The target was an alpha/beta hydrolase family protein from Actinomycetota, possibly a single domain of it.

Target sequence: MVIHDINQNKREVILLIHPMNFSGKMMMDSMAKELGCEYLYIVPDLSGHGEAKDDPYVSTAEEAATLAHYLKEHDLCTIKLAFGASLGGGVLFELLQDQSLHFQKLFFEGTSFCEQAGLLSKMLEHVFLSKQKKARQDPKPLIDKVAKRYGIYANMLFDTLVTMDKQSIKNIVYDCGHIRLPHLSEDTKQDTIFSYGDKNLNVGHARRSIKKHYPRKN

Starting nanobody, numbered sequentially along the chain: QVQLQESGGGLVQPGGSLRLSCAASGFTDRPEGMSWVRQAPGEGREWVSYINWDSDFIYYADSVKGRFTIARDNVKNTLYLLMDSLKSDDTAVYYCARIIVVEIFGGLAPEVDVWGQGTQVTVSS

Predicted complex (target, then binder):
């Protein structure tokens, strides 16, 4: 894991945790204009991604432990807003178990809340490894497709896909299918947002898990 | 326009067998794979089985493993589910679903692109 901090002279912390294949830089570039310049941004490259591409990914718990250590070491234990997308949401859930960290607002996008390995996790593992194999053998179709949507980030996204070791891929997909939901206070539940795409296969499971673990009293 | 139509449902006694078919038409691009999903009365949707396009990856839910068989005929664009040793718990509407992987930023996300209309399977004595 490589942790980037931006606006080091600011004290109100925004934490941005990228999804699989992204990097901290891409999170910062997509989010900073909307959130403004008055915050200290903490923006990790998760293991296997960005500047941490040579670091093996083991688990969301290890990523969260490394990030929590950094936050505590730098006296950044109060986080104004934490954003986690997909894999990054899984890392954020692990962070919430650290009682020395205080999160005022939480935002989760496209994060799986399936608490057990399921059909979808094993399907995604196969899909990801198959796409990696095809990308290594015949890179041009994928590079062209990625460049059409992501422009200047296309080479970095492609490099992440083709260079990640198989065990890191398996570990990431496994963890996305085995997210353990933390206990949230009533104030935290009220300040937590879950967002999903209309056709996301995890929406039904995620809504049931959210209702089960985070019932709202009002 | 992609369309999916299931057939082969019906009433069967416990221990019996059925073969479901799903006719697919209008594919303009290759899906990632196809799935069977069932919904019992008053229940949520349950994933039953998945087969990828190349038929080299097949998955079954634990509740049906060893009893159900998924297969595809890519020439006919037809998905099959052979159901053996049927139990009352298998009573549901069975949907076929076309699975795509949306290349989103956030990795790969599986989505149901198209649902079939469903076919009723009833297992009762």
């Amino acid at each position: 894991m490589v942790i980037h901090d931006i606006n080091q002279n600011k004290r109100e912390v925004i934490l941005l945790i990228h999804p699989m294949n992204f990097s901290g830089k891409m999170m910062m570039d997509s989010m900073a204009k909307e959130l403004g310049c008055e915050y200290l941004y903490i923006v990790p490259d998760l293991s296997g991604h960005g500047e941490a591409k040579d670091d093996p990914y083991v688990s969301t718990a290890e990523e969260a432990a490394t990030l929590a250590h950094y936050l505590k070491e730098h006296d950044l234990c109060t986080i104004k807003l934490a954003f986690g997308a997909s894999l990054g949401g899984g890392v954020l859930f692990e962070l919430l178990q650290d009682q020395s960290l205080h999160f005022q607002k939480l935002f989760f996008e496209g994060t799986s809340f399936c608490e057990q390995a399921g059909l979808l996790s094993k399907m995604l593992e196969h899909v990801f490894l198959s796409k990696q194999k095809k990308a290594r053998q015949d890179p041009k179709p994928l590079i062209d497709k990625v460049a059409k949507r992501y422009g200047i980030y296309a080479n970095m996204l492609f490099d992440t896909l083709v260079t990640m070791d198989k065990q890191s891929i398996k570990n990431i997909v496994y963890d996305c299918g085995h997210i353990r939901l933390p206990h949230l206070s009533e104030d935290t539940k009220q300040d937590t947002i879950f967002s999903y795409g209309d056709k996301n296969l995890n929406v039904g499971h995620a809504r049931r898990s959210i209702k089960k673990h985070y019932p709202r009293k009002n | 326009q992609v369309q999916l139509q299931e057939s082969g449902g019906g009433l069967v006694q416990p221990g019996g067998s059925l073969r479901l078919s799903c006719a697919a038409s209008g594919f303009t691009d290759r899906p990632e794979g196809m799935s069977w999903v069932r919904q019992a009365p008053g229940e949520g949707r349950e994933w039953v089985s998945y087969i990828n396009w190349d038929s080299d990856f097949i998955y079954y839910a634990d509740s049906v493993k060893g009893r159900f068989t998924i297969a595809r005929d890519n020439v006919k664009n037809t998905l099959y589910l052979l159901m053996d040793s049927l139990k009352s718990d298998d009573t549901a509407v069975y949907y076929c679903a076309r699975i795509i992987v949306v290349e989103i930023f956030g990795g790969l996300a599986p989505e149901v692109d198209v649902w079939g209309q469903g076919t009723q399977v009833t297992v009762s004595s």

All structures and outcomes here were computed, with each verdict resting on a model's view of the interface and none on an experiment.

The first candidate, Asn52Ser/Asp113Trp, was expected to hurt binding, so the starting design remained the reference, the best design so far. Asn52 in CDR2 had made a hydrogen bond to the target's His126, while Asp113 in CDR3 had only grazed the target's Lys199. With both replaced, the model could not place the nanobody reliably. Serine may have been too short to reach the histidine, or tryptophan too bulky for the edge of the site, but the two effects could not be separated.

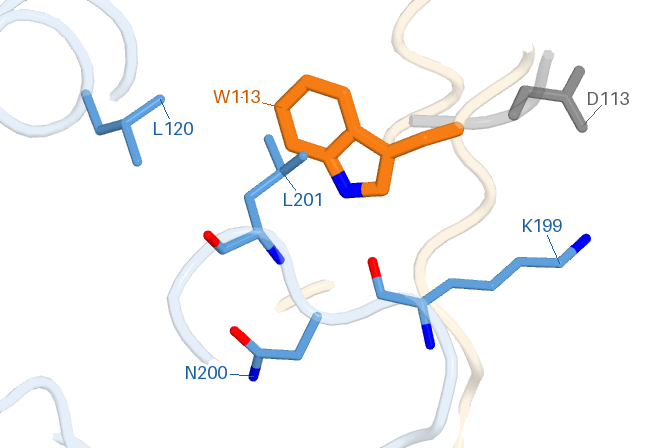
Asp113Trp laid onto the reference pose near target Lys199 and Leu201, with the old side chain gray, the new one orange and target residues blue. Here and below, any dashes link polar atoms that lie close in one sampled model; a bond that most other predictions lack is treated as absent in the text.

Tyr50Val/Phe105Tyr left predicted binding about where it was and was not carried forward. In CDR2, valine kept Tyr50's contact with target Met123 and added Leu119. In CDR3, Phe105 had rested against target Phe22, Tyr150 and Leu157; tyrosine instead met Pro19, Phe22, Ala85 and Glu109, hydrogen bonding to the glutamate. The pose shifted, and the binder's Gly106 backbone gained hydrogen bonds to target Asn21 and Tyr150, while its Pro110 left target Met123. The new polar contacts brought no net advantage.

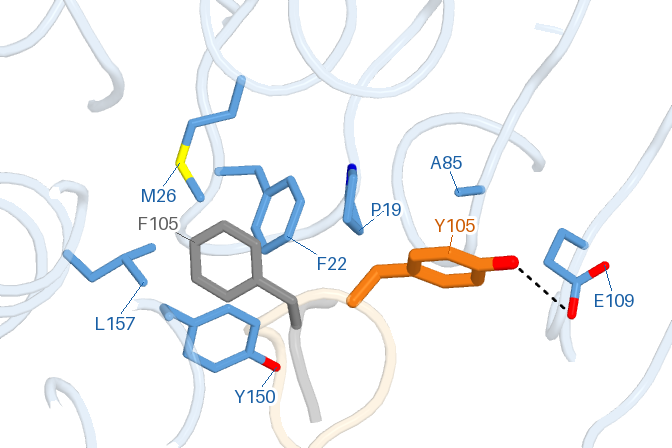
Phe105Tyr among target Pro19, Phe22, Ala85, Glu109, Tyr150 and Leu157.

Phe57Asn/Ile99Leu was less likely to bind, by the model. Phe57 in CDR2 had lain across Lys122, Met123 and His126 on a target helix, whereas Ile99 in CDR3 had just brushed target Leu201. No dependable pose emerged for the candidate. Exchanging a broad aromatic ring for a small amide plausibly removed useful packing on the helix, although the altered branching at position 99 could also have contributed.

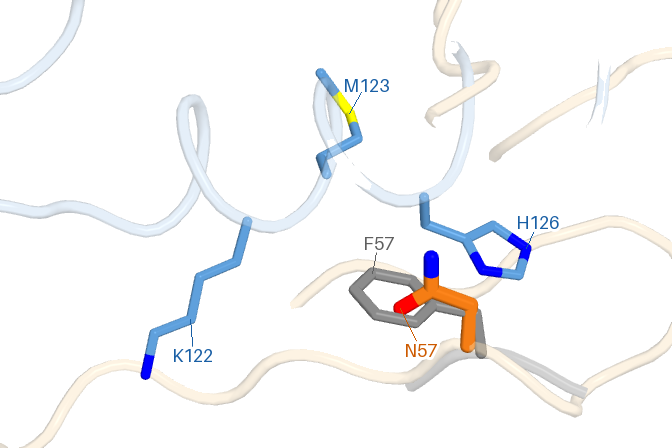
Phe57Asn superimposed on the reference pose beside target Lys122, Met123 and His126.

The model also expected Asp54Phe/Leu108Trp to hurt. The binder's Asp54 had sat at the fringe of the interface near target Lys134, and Leu108 in CDR3 had pressed against target Phe128. Both substitutions added aromatic bulk, and the first also removed a negative charge near a lysine. The resulting complex was too uncertain to show where either ring went, so neither substitution could be blamed individually.

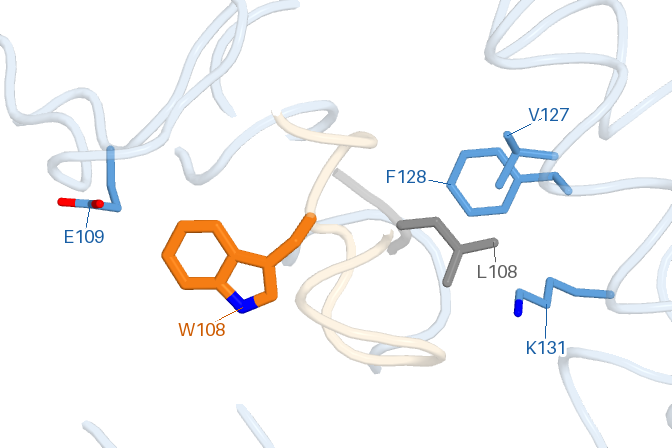
Leu108Trp with target Val127, Phe128 and Lys131.

With Glu32Gly/Phe105Ile, binding was predicted to be less likely. Glu32 in CDR1 had leaned on target Val127, and Phe105 had occupied the hydrophobic patch formed by target Phe22, Tyr150 and Leu157. The candidate had no trustworthy placement. Glycine would have removed the side chain that met Val127 and may have loosened CDR1, but any separate effect of the isoleucine was unknown.

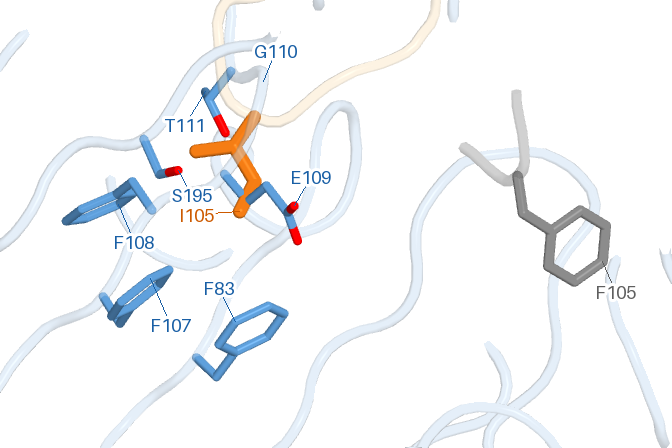
Phe105Ile laid onto the reference pose, with target Phe83, Phe107, Phe108 and Glu109.

Glu103Ser/Pro110Gly was expected to hurt as well. Glu103 in CDR3 had made only glancing contact with target Arg149 and Tyr150. The binder's Pro110 had been much more involved, fitting against target Met123, Leu124 and Leu201 and sharing a main-chain hydrogen bond with Leu201. The model found no convincing arrangement after the change. Loss of the nonpolar side chain at 110, together with a more flexible loop, was a reasonable but unisolated explanation.

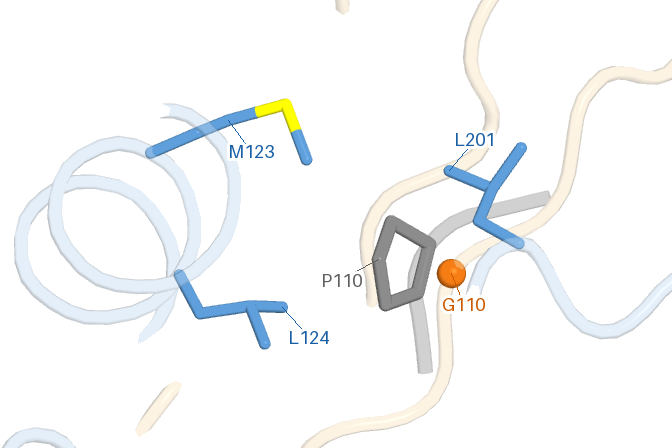
Pro110Gly overlaid on the reference pose next to target Met123, Leu124 and Leu201.

By the model, Tyr50Gln/Pro110Tyr made the nanobody less likely to bind. Both original residues had touched target Met123, with the proline also covering Leu124 and Leu201. The new contacts could not be read from so uncertain a structure. Glutamine may have been too polar for this greasy surface, or tyrosine too large for the space the proline had filled.

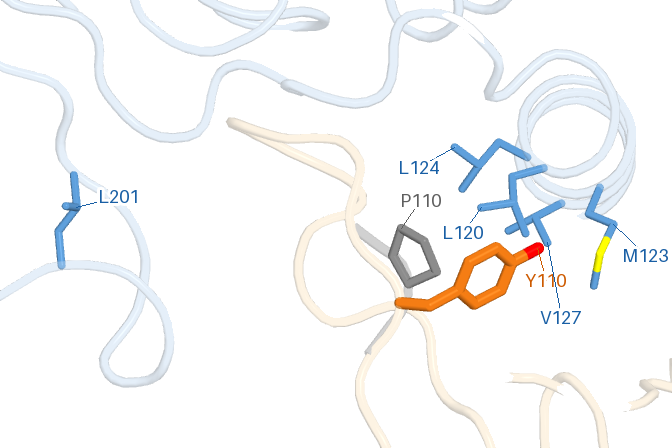
Pro110Tyr with target Leu120, Met123, Leu124, Val127 and Leu201.

Ile99Leu/Glu111Asn was predicted to hurt, leaving the starting design as the reference. In CDR3, Glu111 had lain against target Lys199, and Ile99 had skimmed target Leu201. Again the model did not settle on a pose. Removing a negative charge beside the lysine could have mattered, but Ile99Leu had now appeared in two unfavorable candidates and was equally open to suspicion.

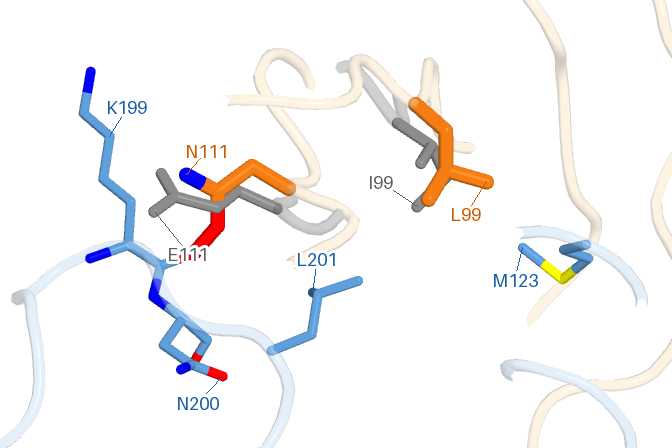
Glu111Asn and Ile99Leu near target Met123, Lys199, Asn200 and Leu201.

Tyr59Glu/Ile104Val was expected to help and became the new reference. Tyr59 in CDR2 had rested on target Leu119 and Lys122; glutamate kept the lysine contact and formed a salt bridge with it. Neither isoleucine nor valine at binder position 104 held a steady contact. The pose also shifted, moving the binder's Arg30 away from the like charge of target Lys134 and taking its Phe105 from target Tyr150 and Leu157 toward Ala85 and Glu109. Charge pairing with Lys122 was the most direct explanation, though it came with these other changes.

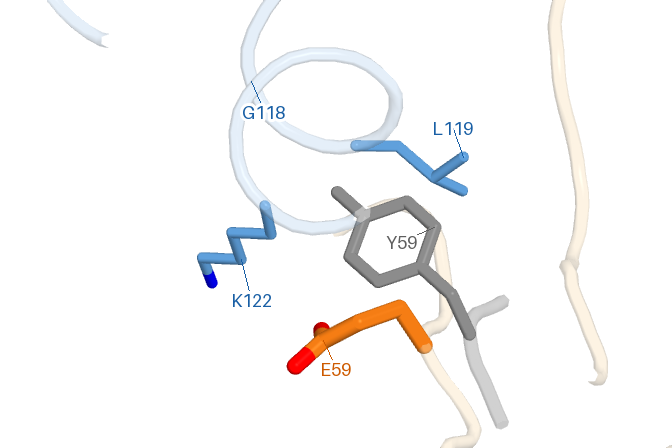
Tyr59Glu beside target Gly118, Leu119 and Lys122.

Adding Leu108Trp/Pro110Leu made binding more likely, by the model, and both substitutions were kept. Leu108 had touched target Phe128 and Lys131, and the larger indole retained these while extending to Leu142 and Leu161. At binder position 110, leucine stayed on target Met123 and exchanged Leu124 for Val127. As the pose moved, the binder's Gly106 backbone bonded to target Tyr150, its Phe57 left target Met123, and its Phe105 left target Ala85 and Glu109. Fuller coverage of the hydrophobic surface probably outweighed those losses. Leu108Trp had fared poorly alongside Asp54Phe, so that earlier result seemed to reflect its partner or the background.

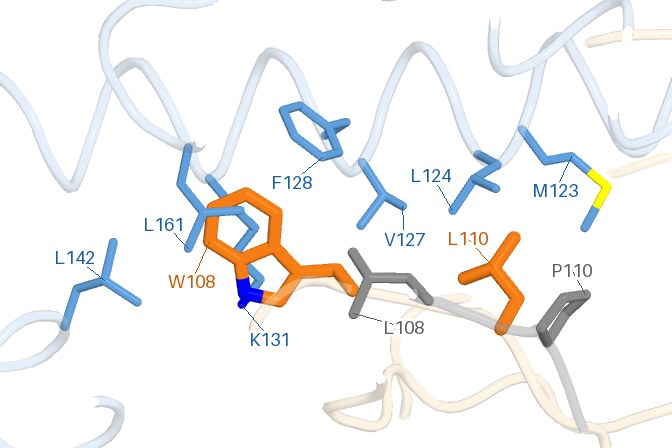
Leu108Trp and Pro110Leu with target Met123, Leu124, Val127, Phe128, Lys131, Leu142 and Leu161.

Against this reference, Phe57His/Gly107Leu was expected to hurt. Histidine hydrogen bonded to target His126 but gave up the phenylalanine's contact with Lys122. Binder position 107, formerly just in reach of target Asn21 and Leu161, now met Met20 and Phe128. The binder's Phe105 gained target Glu109 and its Gly106 bonded to target Asn21, but its Glu59 lost the salt bridge and its Leu110 left target Val127. The additions apparently did not compensate for the contacts lost along the helix.

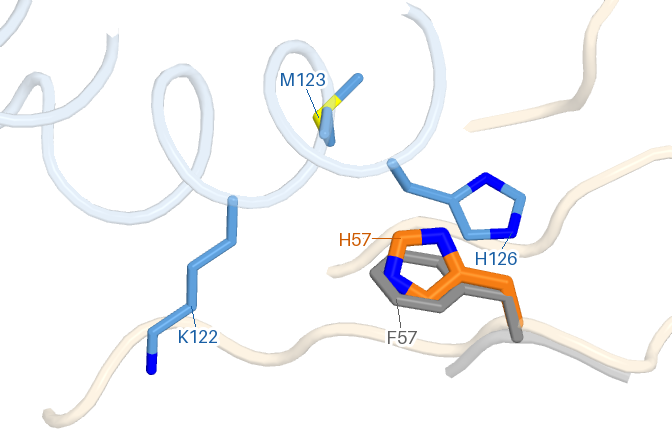
Phe57His next to target Lys122, Met123 and His126.

Glu59Tyr/Val104Ile, which restored two starting residues, was less likely to bind in the model and was dropped. Tyrosine lay against target Leu119 and Lys122 but could not form the salt bridge, and binder position 104 lost a faint contact with target Tyr150. An unfavorable approach between the binder's Lys65 and target Lys122 also disappeared, without rescuing the candidate. The reversal supported the value of an acid at 59, although position 104 had again changed with it.

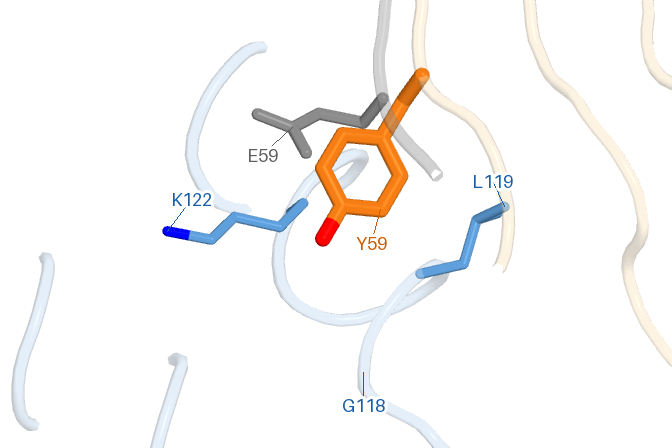
Glu59Tyr with target Gly118, Leu119 and Lys122.

The prediction for Phe105Trp/Trp108Ala was that it would hurt. Trp105 kept target Pro19 and Phe22 and spread onto Phe83, Ala85 and Glu109, losing a backbone hydrogen bond to Tyr150. Ala108 retained only target Phe128, giving up Lys131, Leu142 and Leu161. Elsewhere, the binder's Glu103 paired with target Lys131 and its Gly106 bonded to target Asn21, while its Glu111 left target Lys199. A large ring seemed to be worth more at 108 than at 105.

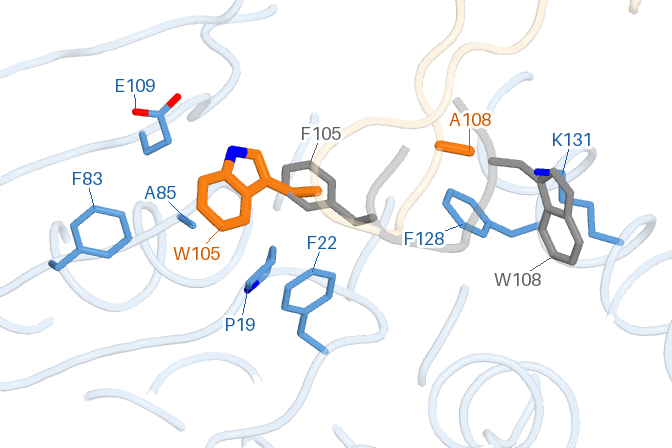
Phe105Trp and Trp108Ala with target Pro19, Phe22, Phe83, Phe128 and Lys131.

Glu32Ser/Trp108Leu was far less likely to bind, by the model. Serine lost the glutamate's contact with target Val127. Leucine touched target Val127, Phe128 and Lys131 but fell short of Leu142 and Leu161, and a new contact between the binder's Phe105 and target Ala85 did not make up the difference. This fitted a need for tryptophan's reach. However, the candidate with the still smaller alanine at 108 had suffered less, which suggested that losing Glu32 also mattered.

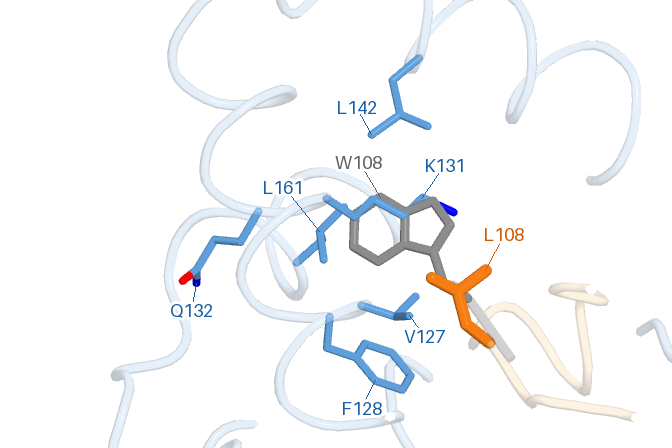
Trp108Leu among target Val127, Phe128, Lys131, Leu142 and Leu161.

Val101Ile/Phe105Leu was expected neither to help nor to hurt appreciably, and the reference stood. Ile101 in CDR3 kept target Val127 but lost Lys131. Leu105 kept target Pro19 and Phe22 but lost the backbone bond to Tyr150. The binder's Glu103 gained a salt bridge to target Lys145, its Gly106 a hydrogen bond to Asn21, and its Glu59 a contact with Leu119. Meanwhile, its Trp108 and Leu110 slipped off target Leu142 and Val127, respectively. An aromatic ring at 105 appeared dispensable.

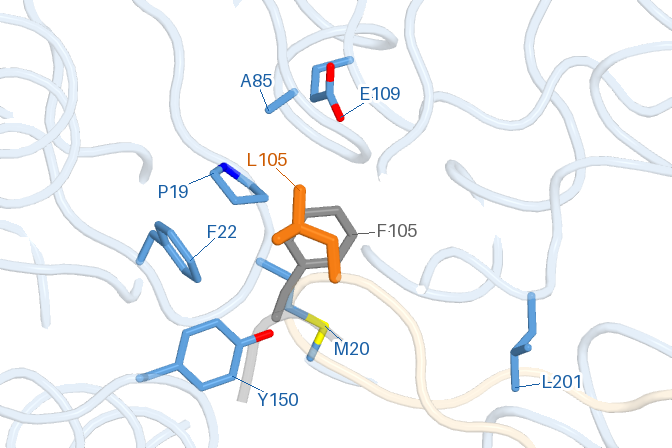
Phe105Leu near target Pro19, Met20, Phe22 and Tyr150.

The model expected Asp54Glu/Phe105Val to help, and this candidate became the reference. Neither acid at binder position 54 contacted the target steadily. Val105 still met target Pro19 and Phe22, while the binder's Glu103 formed a salt bridge with target Lys145 and its Gly106 backbone bonded to target Asn21. Backbone bonds from binder positions 105 and 106 to target Tyr150 were lost, as were the contacts of Trp108 with target Leu142 and Leu110 with target Val127. Much the same rearrangement had been neutral in the preceding candidate, so the contacts did not explain the gain.

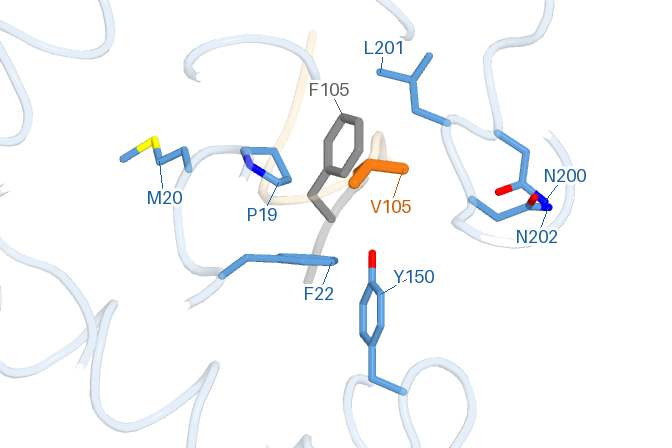
Phe105Val with target Pro19, Met20, Phe22, Tyr150 and Leu201.

Glu103Arg/Ala109Leu was expected to hurt severely and was discarded. Arginine still lay against target Lys145, but it put a positive charge where the glutamate had formed a salt bridge. The binder's Ala109 had grazed target Leu124, whereas leucine found no steady contact, and the binder's Ile99 came away from target Met123. Turning attraction into repulsion was the likeliest cause, though a cost from the leucine could not be excluded.

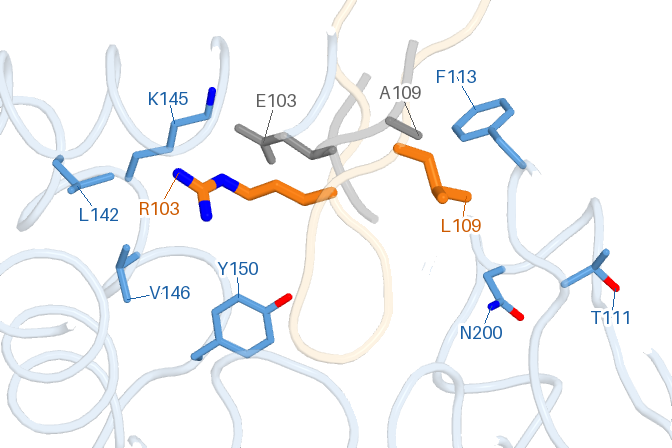
Glu103Arg and Ala109Leu with target Leu142, Lys145, Val146 and Tyr150.

The best design overall carried Asp54Glu/Tyr59Glu/Ile104Val/Phe105Val/Leu108Trp/Pro110Leu. By the model, it was far more likely to bind than the starting nanobody, although its interface was predicted with only moderate confidence.

Final sequence: QVQLQESGGGLVQPGGSLRLSCAASGFTDRPEGMSWVRQAPGEGREWVSYINWESDFIEYADSVKGRFTIARDNVKNTLYLLMDSLKSDDTAVYYCARIIVVEVVGGWALEVDVWGQGTQVTVSS

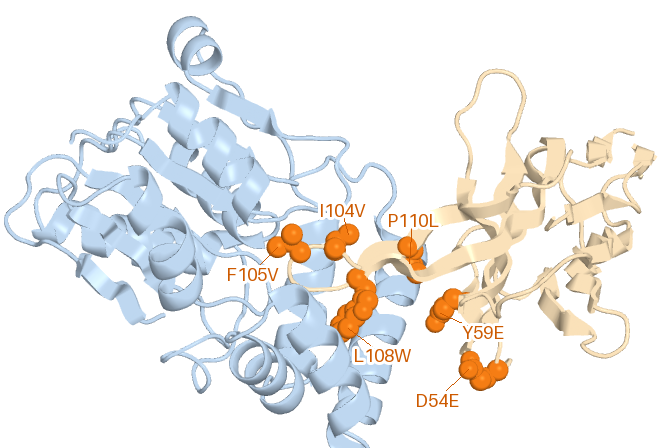
The whole final complex, with the target pale blue, the binder pale orange and side chains that differ from the start as orange spheres.

The predictions favored a binder that covered the nonpolar face of the target helix from Leu119 to Phe128. In the final design, framework Trp47 lay on target Leu119, Leu120 and Met123, with the binder's Tyr50, Ile99 and Leu110 also gathered around Met123. Its Phe57 met target His126, and its Glu32 and Val101 met target Val127. Tryptophan was preferred at binder position 108, spanning target Phe128, Lys131 and Leu161, when accompanied by a medium aliphatic side chain at 110. At binder position 105, a compact valine sufficed for target Pro19 and Phe22.

Around this core, the predictions favored acids facing the target's lysines: Glu59 paired with Lys122, Glu103 paired with Lys145, and Glu111 rested against Lys199. They disfavored candidates with a positive charge at 103, a smaller replacement for Trp108 or Glu32, a polar replacement for Phe57, or glycine or tyrosine at 110. Extra hydrogen bonds were a poor guide, since the one from the binder's Gly106 to target Asn21 appeared in favorable, neutral and unfavorable candidates alike. Because every candidate carried two substitutions, each preference for a single position remained an inference.